# Sequence changes in an 89-residue minibinder against bacterial RuvA: a supplementary note

The target was the DNA replication and repair protein RuvA from Bacteria, in a sequence that may cover one domain of the full protein. RuvA is known for binding Holliday junctions during recombination. Structures and outcomes alike in this note were computed, and no binding was measured.

Target sequence: MLNIRAPHVWIVRVQGESMRDAGIYDGGVLIVDRSITARTGQIVLAYVDNQPLVKRLAKAPDDRWLLESAHPDYKTITPDQYGSIDVFGVVTWDLTKHVR

Starting binder sequence: NNGSGGDVLVARPASPQLLRILIAIILAARVEQGLVSEEELVAALRGWKPPSPEEVRRELAQVMLPEQIEDAFELFERAKEIVREAERQ

Predicted structure:
Amino acid sequence: MLNIRAPHVWIVRVQGESMRDAGIYDGGVLIVDRSITARTGQIVLAYVDNQPLVKRLAKAPDDRWLLESAHPDYKTITPDQYGSIDVFGVVTWDLTKHVR
Amino acid sequence: NNGSGGDVLVARPASPQLLRILIAIILAARVEQGLVSEEELVAALRGWKPPSPEEVRRELAQVMLPEQIEDAFELFERAKEIVREAERQ
Repeated sequence: MLNIRAPHVWIVRVQGESMRDAGIYDGGVLIVDRSITARTGQIVLAYVDNQPLVKRLAKAPDDRWLLESAHPDYKTITPDQYGSIDVFGVVTWDLTKHVR
Repeated sequence: NNGSGGDVLVARPASPQLLRILIAIILAARVEQGLVSEEELVAALRGWKPPSPEEVRRELAQVMLPEQIEDAFELFERAKEIVREAERQ
């Protein structure tokens, strides 16, 4: 019998600036753990309408996920703005891009 | 808009070796920034046997562009030196 499991820990390279004020920059490297149950306040990798986004989780009053950015030009994505969400895993470590 | 085209360029499962290499690099970077003490770095890396420089570069190439690898490798070597210095004391 073949036991095949996806590893719990993933390495993710980020593009874009939406989490800049949380210290996650374009080209940054994240360590994402799929074994952690995601909770409000945590930064996650989530597939939102099949787009991979890195956002901070919050809860709407109806218990659906809000997706918060850490950048003044990026607004919170509310449940009315997405059709599907799959929280892939929680960001536990990040490597800040070196500034030259 | 919010990550049009997505926020992710690469996503792959981590081997235990690549994970430990990245944690060492992250800790060294944080020591350089004054966010983590050398003592904290040493405690986190106690007992780990670092892979060879060739292996480290090969592992990093799986998740980084060539121009990022040299800066990351320098941080890895810094982490190794901090641990070695602490072990001499």

The modelled site is built mostly from strands. Target residues V9 to V14 form one exposed strand, and target residues Q51 to K55 lie on another nearby. Target V29, I31, W93 and L95 add a greasy surface, while target R13, D26, K55, D94 and R100 supply charge. In the starting model, binder residues 9 to 13 formed a strand that hydrogen-bonded, backbone to backbone, with the target's exposed strand. The binder loop before it reached target Q15 and the Q51 to K55 strand, and the first binder helix covered the greasy surface. Each round below changed one or two binder residues and was compared with the baseline, the best design so far.

## Round 1: L19R

Binder L19, in the first helix, rested against target V9 and I31. The mutation L19R replaced this greasy side chain with a longer, positively charged one. It was predicted to destabilize the complex, and the baseline stayed as it was. R19 still touched target V9 but lost I31. A likely reason is that a charged side chain gains little from greasy neighbors, and no acidic target partner appeared in the model.

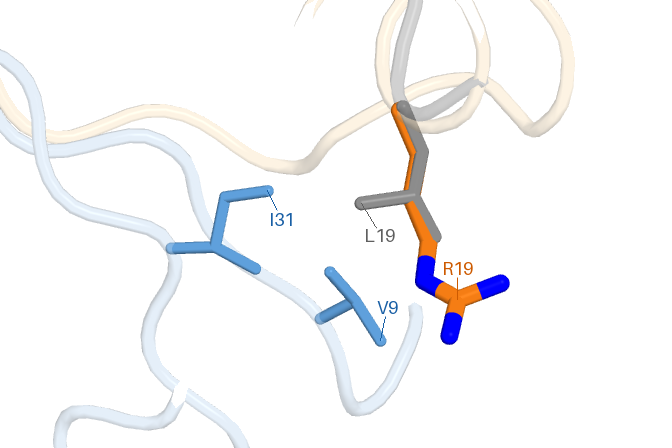
Close-up of L19R, with the old side chain in gray, the new one in orange and target residues V9 and I31 in blue. Throughout, dashed lines are the polar contacts of just the one model drawn; the description keeps to bonds found in a majority of the models.

## Round 2: A11I

Binder A11 sat in the middle of the binder strand, its small side chain against target W10. A11I put a much larger greasy group there. Predicted affinity was essentially unchanged, so the baseline kept A11. I11 reached target W10, V12, L45 and P52, but the preceding loop shifted: binder D7 lost its backbone hydrogen bond with target P52 and its contact with L53. The added greasy contact may have been offset by those losses.

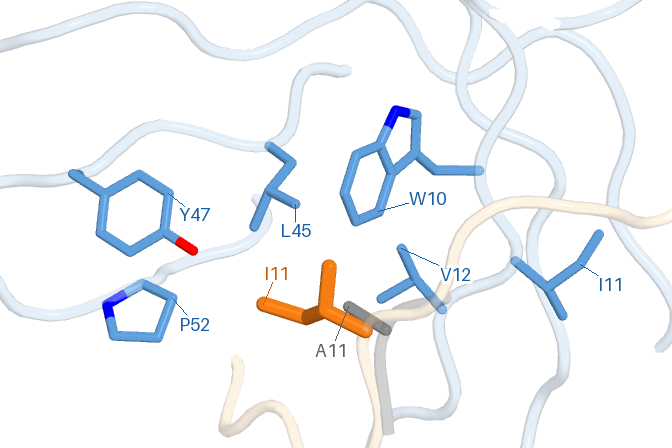
Close-up of A11I, with target residues W10, I11, V12, L45, Y47 and P52.

## Round 3: V63A

Binder V63, in the third helix, packed against target I11. V63A trimmed that side chain. The variant scored level with the baseline, which was retained. A63 made only marginal contact with target I11, R13 and V29. The smaller side chain gave up surface without a visible penalty, which suggests that this contact carried little weight.

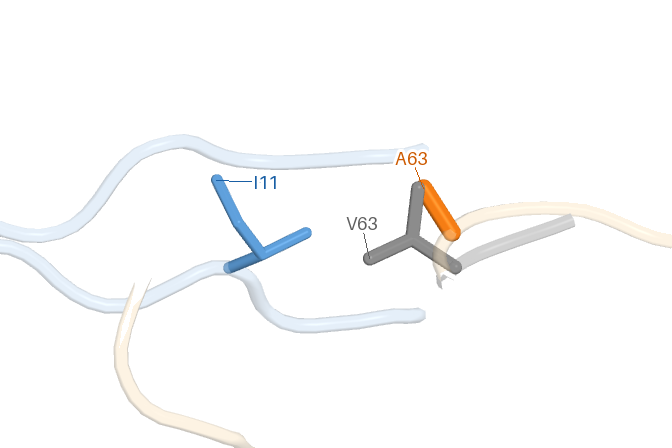
Close-up of V63A, with target residue I11.

## Round 4: A11V and P13S

Two positions on the binder strand changed together, A11V and P13S. Both original residues lay against target W10. The pair scored below the baseline and was not carried forward. V11 touched target W10, V12 and L45, and S13 remained beside W10. Elsewhere, the side chain of binder D7 lost its hydrogen bond to the backbone of target V54 and its packing there. That loss may have contributed, but the round cannot say which mutation was responsible.

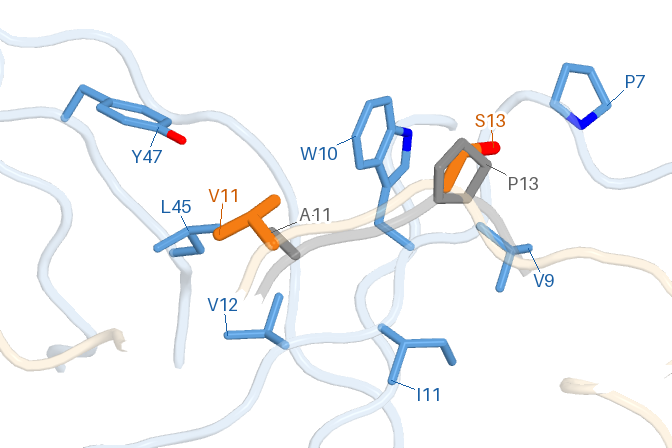
Close-up of A11V and P13S, with target residues P7, V9, W10, I11, V12, L45 and Y47.

## Round 5: P13A and I26P

This round combined P13A, on the strand, with I26P, in the first helix. P13 lay against target W10; I26 packed against target W93, D94 and L95. Computed binding went down, and both original residues stayed in the baseline. Neither new residue was placed with confidence, so its contacts cannot be compared with the old ones. Proline is generally a poor fit inside a helix, which may have mattered, but the two mutations were not tested apart.

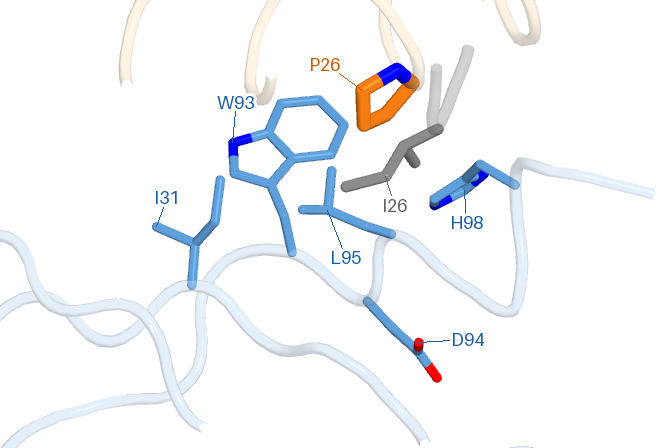
Close-up of I26P, with target residues I31, W93, D94, L95 and H98.

## Round 6: D71E

Binder D71, in the fourth helix, formed a salt bridge with target R100. D71E kept the negative charge on a longer side chain. The prediction barely moved, and D71 was kept. E71 packed against target V99, and the salt bridge was no longer seen. Retaining a negative charge in this neighborhood may explain why so little changed.

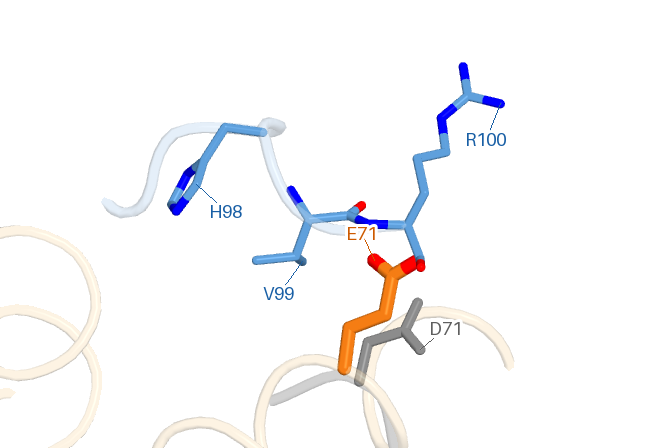
Close-up of D71E, with target residues H98, V99 and R100.

## Round 7: G5E

Binder G5, in the loop before the strand, made only slight contact with target Q15 and Q51. G5E added a long acidic side chain. Predicted affinity was about the same, leaving the baseline unaltered. E5 had equally slight contact, now with target Q15 and P52. The new charge found no partner in the model, which is consistent with the flat result.

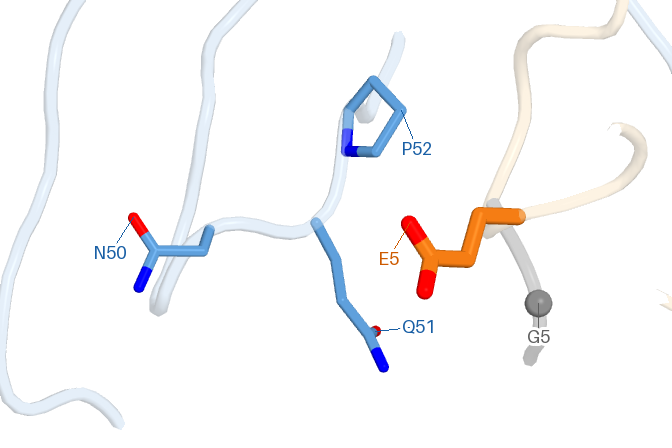
Close-up of G5E, with target residues N50, Q51 and P52.

## Round 8: R12Q

Binder R12 met the target through its backbone, which hydrogen-bonded with the backbone of target I11. R12Q removed the side chain's positive charge. The variant was predicted to bind about as well as the baseline, which did not change. Q12 kept the same backbone pairing. Since no side-chain contact was recorded before or after, the charge at this position probably mattered little.

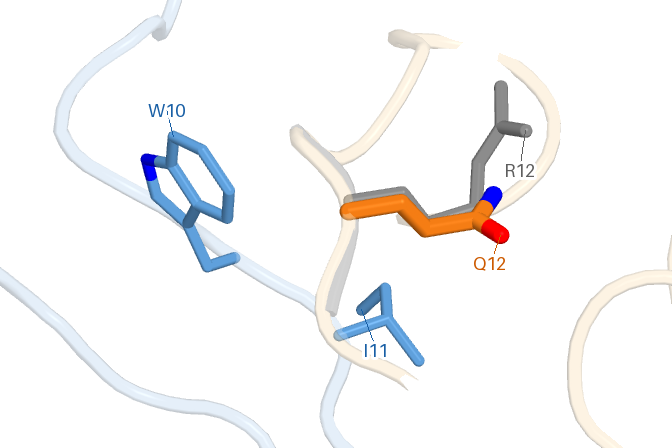
Close-up of R12Q, with target residues W10 and I11.

## Round 9: Q68P

The side chain of binder Q68, in the fourth helix, hydrogen-bonded to the backbone of target G27. Q68P removed that polar group. No meaningful change was predicted, and Q68 remained. P68 lost the hydrogen bond but packed against target R100. The new contact may have made up for the old one, or the hydrogen bond may have contributed little.

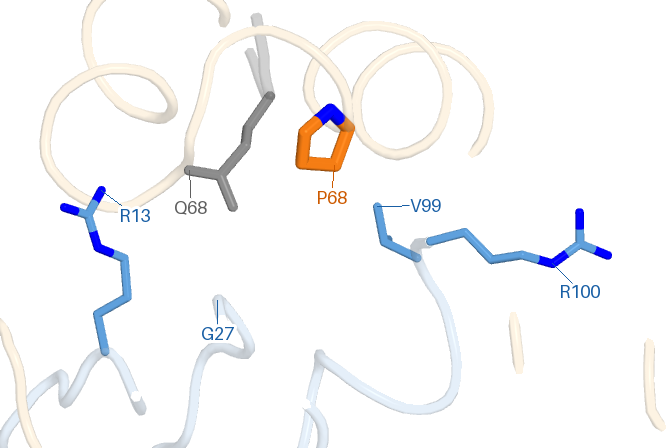
Close-up of Q68P, with target residues R13, G27, V99 and R100.

## Round 10: D7E and L9D

D7E lengthened an acidic side chain in the binder loop, and L9D put an acid at the start of the strand. D7 already had a salt bridge with target K55, a side-chain hydrogen bond to the backbone of V54, and backbone pairing with Q15 and P52. L9 paired through its backbone with target R13 and packed against Q15. Together the mutations were predicted to stabilize the complex by a large margin, and both entered the new baseline.

E7 kept those polar links and added a hydrogen bond to target S18. D9 kept its backbone pairing and gained a salt bridge with target R13. The backbone of binder V63 also hydrogen-bonded to R13. Placing negative charge beside a positive residue is a likely source of the gain, though the shares of the two mutations are unknown.

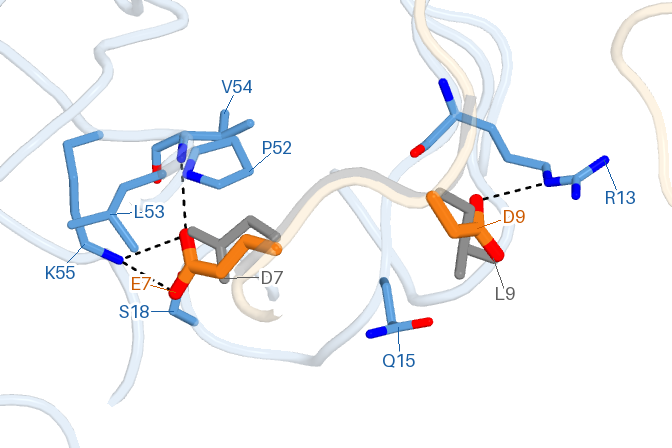
Close-up of D7E and L9D, with target residues R13, Q15, S18, P52, L53, V54 and K55.

## Round 11: D71Y

In the new baseline, binder D71 still packed against target R100 and formed a salt bridge with it. D71Y exchanged the acid for a large, uncharged aromatic ring. The complex was predicted to be strongly destabilized, so D71 stayed. Y71 packed against target H98 and V99. The binder loop shifted as well, and E7 lost its links to target S18 and P52. Loss of the negative charge near R100 is a plausible cause.

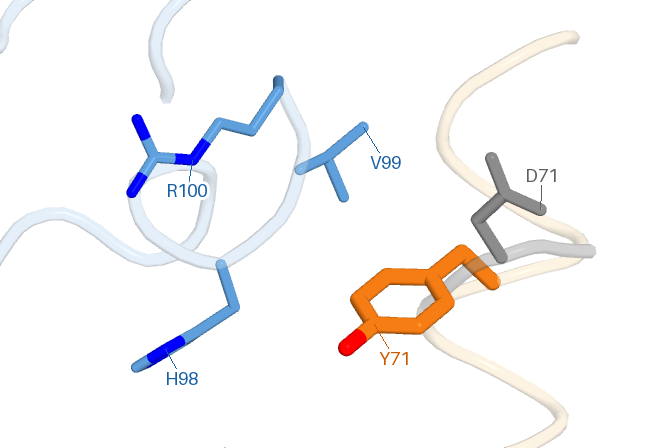
Close-up of D71Y, with target residues H98, V99 and R100.

## Round 12: A11L

A11L tried another large greasy side chain where binder A11 touched target W10. Computed binding held steady, and the baseline kept alanine. L11 packed against target W10, L45 and P52. The loop moved much as in round 11: the backbones of binder S4 and G5 now hydrogen-bonded to target K55, while E7 lost S18 and P52. Extra greasy contact may again have balanced losses nearby. That loop shift, seen here without a penalty, is therefore weak evidence by itself.

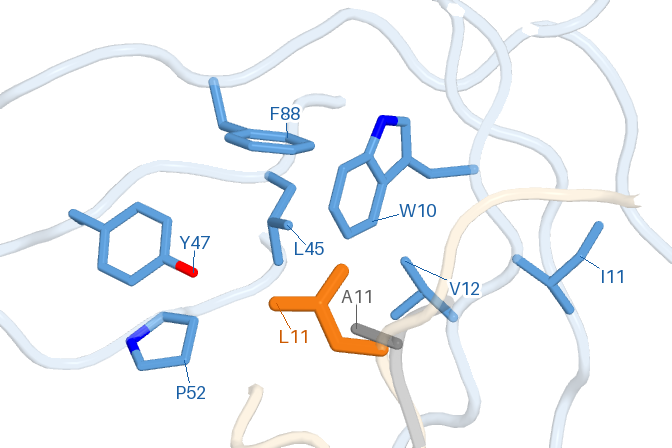
Close-up of A11L, with target residues W10, I11, V12, L45, Y47, P52 and F88.

## Round 13: V10P

Binder V10 was central to the strand pairing: its backbone hydrogen-bonded with the backbone of target R13, and its side chain packed there too. V10P was predicted to weaken binding severely, and V10 was retained. P10 had only slight contact with target I11, and the pairing with R13 was gone. Proline is less able than valine to make backbone hydrogen bonds, which probably explains much of the drop.

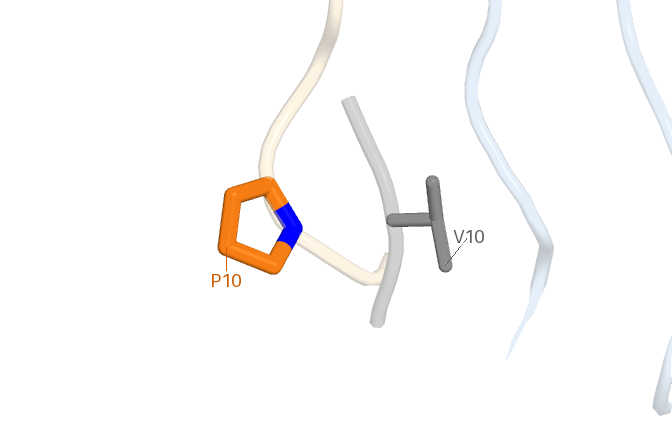
Close-up of V10P, with the old binder laid onto the new pose and no target residue close enough to be drawn.

## Round 14: P13E

Binder P13 packed against target W10 near the end of the strand. P13E introduced a negative charge there, this time with no other mutation. The variant scored below the baseline, which kept proline. E13 still lay against target W10, so the contact itself survived. A charged side chain is probably less at ease than proline against that large aromatic surface.

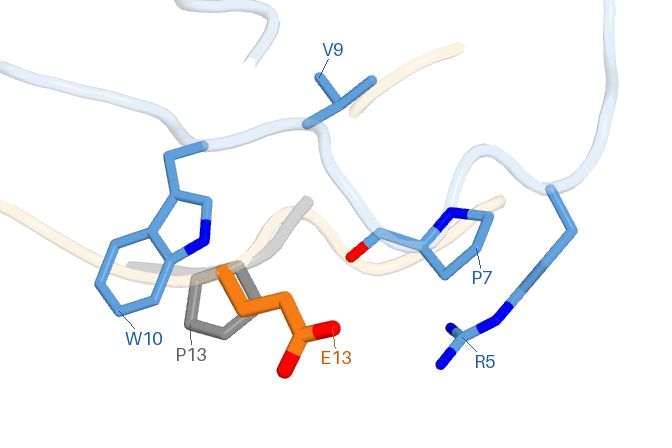
Close-up of P13E, with target residues R5, P7, V9 and W10.

## Round 15: R30V

Binder R30, in the first helix, lay against target W93 in the current baseline; its earlier salt bridge with target D94 was no longer present. R30V substituted a short greasy side chain. Predicted affinity was lower, and R30 stayed in place. V30 had no steady contact with the target. Valine is probably too short to cover W93 from this position.

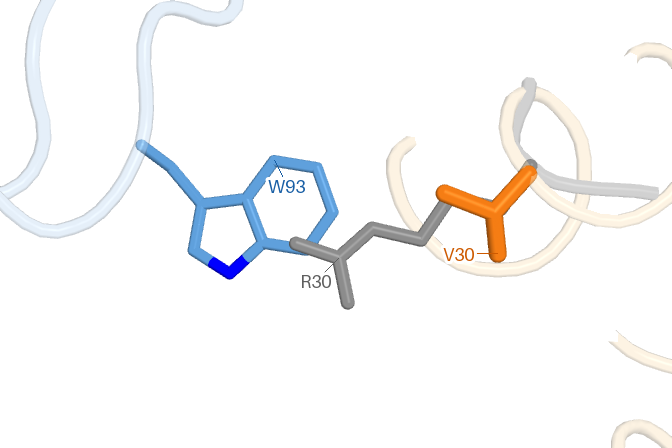
Close-up of R30V, with the old binder laid onto the new pose and target residue W93.

## Round 16: M64D and D71W

M64D changed a loop residue with slight contact to target R13, V29 and L95. D71W replaced the acid that formed a salt bridge with target R100. The pair fell far below the baseline in predicted affinity, and neither mutation was kept. D64 had slight contact with R13 alone, while W71 packed against target L95, T96 and K97. Hydrogen bonds from V63 to R13 and from Q68 to G27 also disappeared. Losing the charge near R100 may have hurt, but M64D cannot be excluded.

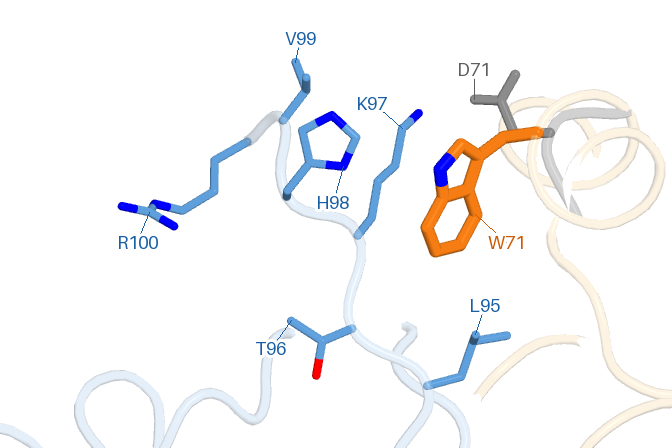
Close-up of D71W, with target residues L95, T96, K97, H98, V99 and R100.

## Round 17: I23L

Binder I23, in the first helix, packed against target L2. I23L kept the size and greasy character but changed the branching. Even so, it was predicted to destabilize the complex, and isoleucine remained. L23 made only slight contact with target L2 and I4. The different shape may have filled this spot less well.

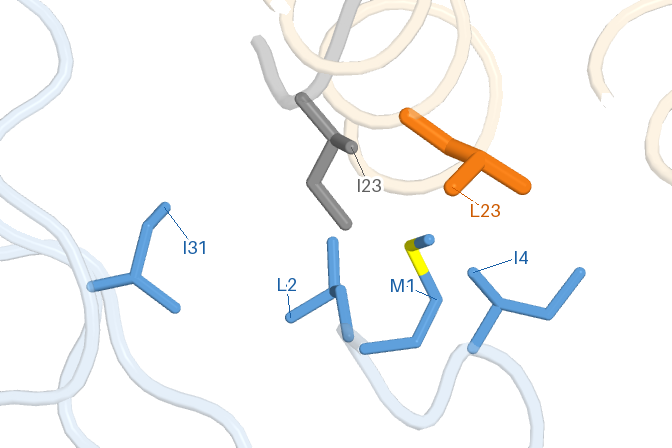
Close-up of I23L, with target residues M1, L2, I4 and I31.

## Round 18: E7A and Q33M

E7A removed the acidic side chain that linked the binder loop to target S18, V54 and K55. Q33M, in the first helix, changed a residue with slight contact to target H98. Computed binding went down, and the baseline kept E7 and Q33. A7 retained only its backbone pairing with target Q15, while M33 packed against H98. The loss of E7's charge and polar contacts is a likely contributor, although the mutations were not separated.

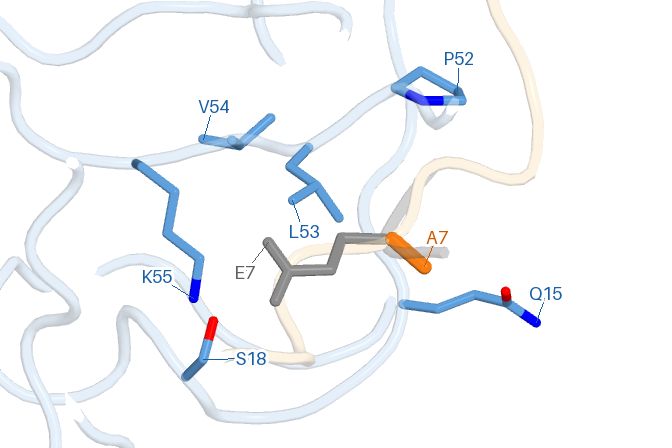
Close-up of E7A, with target residues Q15, S18, P52, L53, V54 and K55.

## Round 19: L65R

Binder L65, in the loop before the fourth helix, packed against target R13. L65R brought in a long, positively charged side chain. It scored above the baseline, a plain gain though not a large one, and was carried forward. R65 formed a salt bridge with target D26 and still packed against R13, despite the like charges. Binder P16 also came to rest against target I4. The attraction to D26 probably outweighed the repulsion from R13.

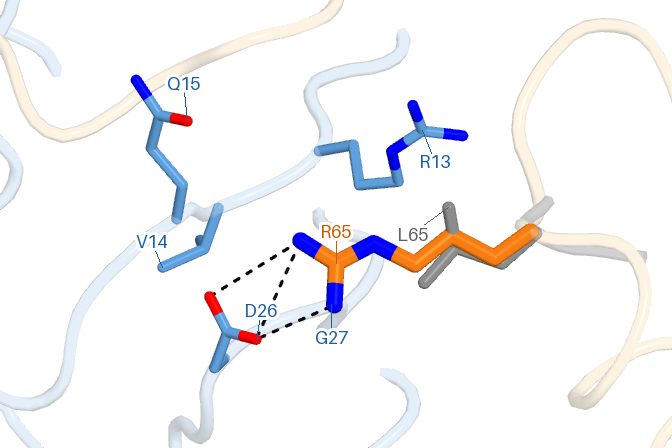
Close-up of L65R, with target residues R13, V14, Q15, D26 and G27.

## The best design and what the target wants

The best design overall carried D7E, L9D and L65R. Its predicted affinity was far higher than that of the starting binder, and its interface was modelled with confidence. Whether it binds in reality is unknown.

Final binder sequence: NNGSGGEVDVARPASPQLLRILIAIILAARVEQGLVSEEELVAALRGWKPPSPEEVRRELAQVMRPEQIEDAFELFERAKEIVREAERQ

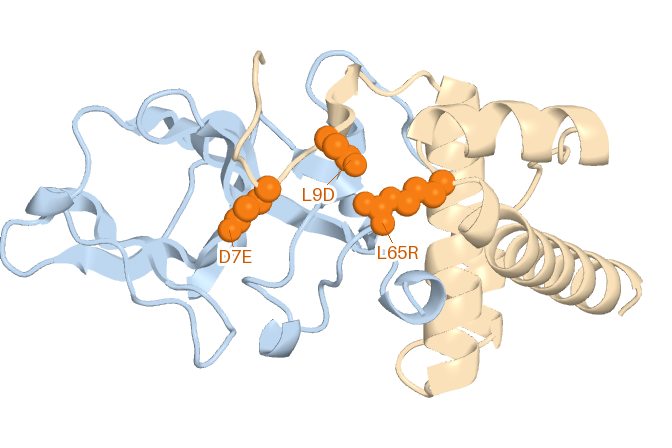
The whole final complex, with the target in pale blue, the binder in pale orange and the side chains that differ from the start as orange spheres.

The predictions favor a binder strand that pairs cleanly with target V9 to R13. Position 10 needs a residue that supports backbone pairing, and proline there should be avoided. Position 12 tolerated glutamine because its backbone did the work. At position 11, isoleucine and leucine brought no gain over alanine; valine was tried only alongside P13S, in a pair that fared worse. Proline is the safest choice at position 13: glutamate was worse alone, and serine and alanine appeared only in losing pairs.

Charge should match the target locally. Acids at positions 7 and 9 suit target K55 and R13, although their gain was shared. Arginine at position 65 suits target D26. At position 71 either acid served, while tyrosine was much worse; tryptophan was too, but in company with M64D.

Along the first helix, the predictions favor greasy side chains at positions 19 and 23, specifically leucine and isoleucine, and a side chain at position 30 long enough to cover target W93. Isoleucine at 26 is worth keeping, though the case against proline there is clouded by P13A. Positions 5, 63 and 68 tolerated the single changes tried, so they look like less promising places to seek large gains.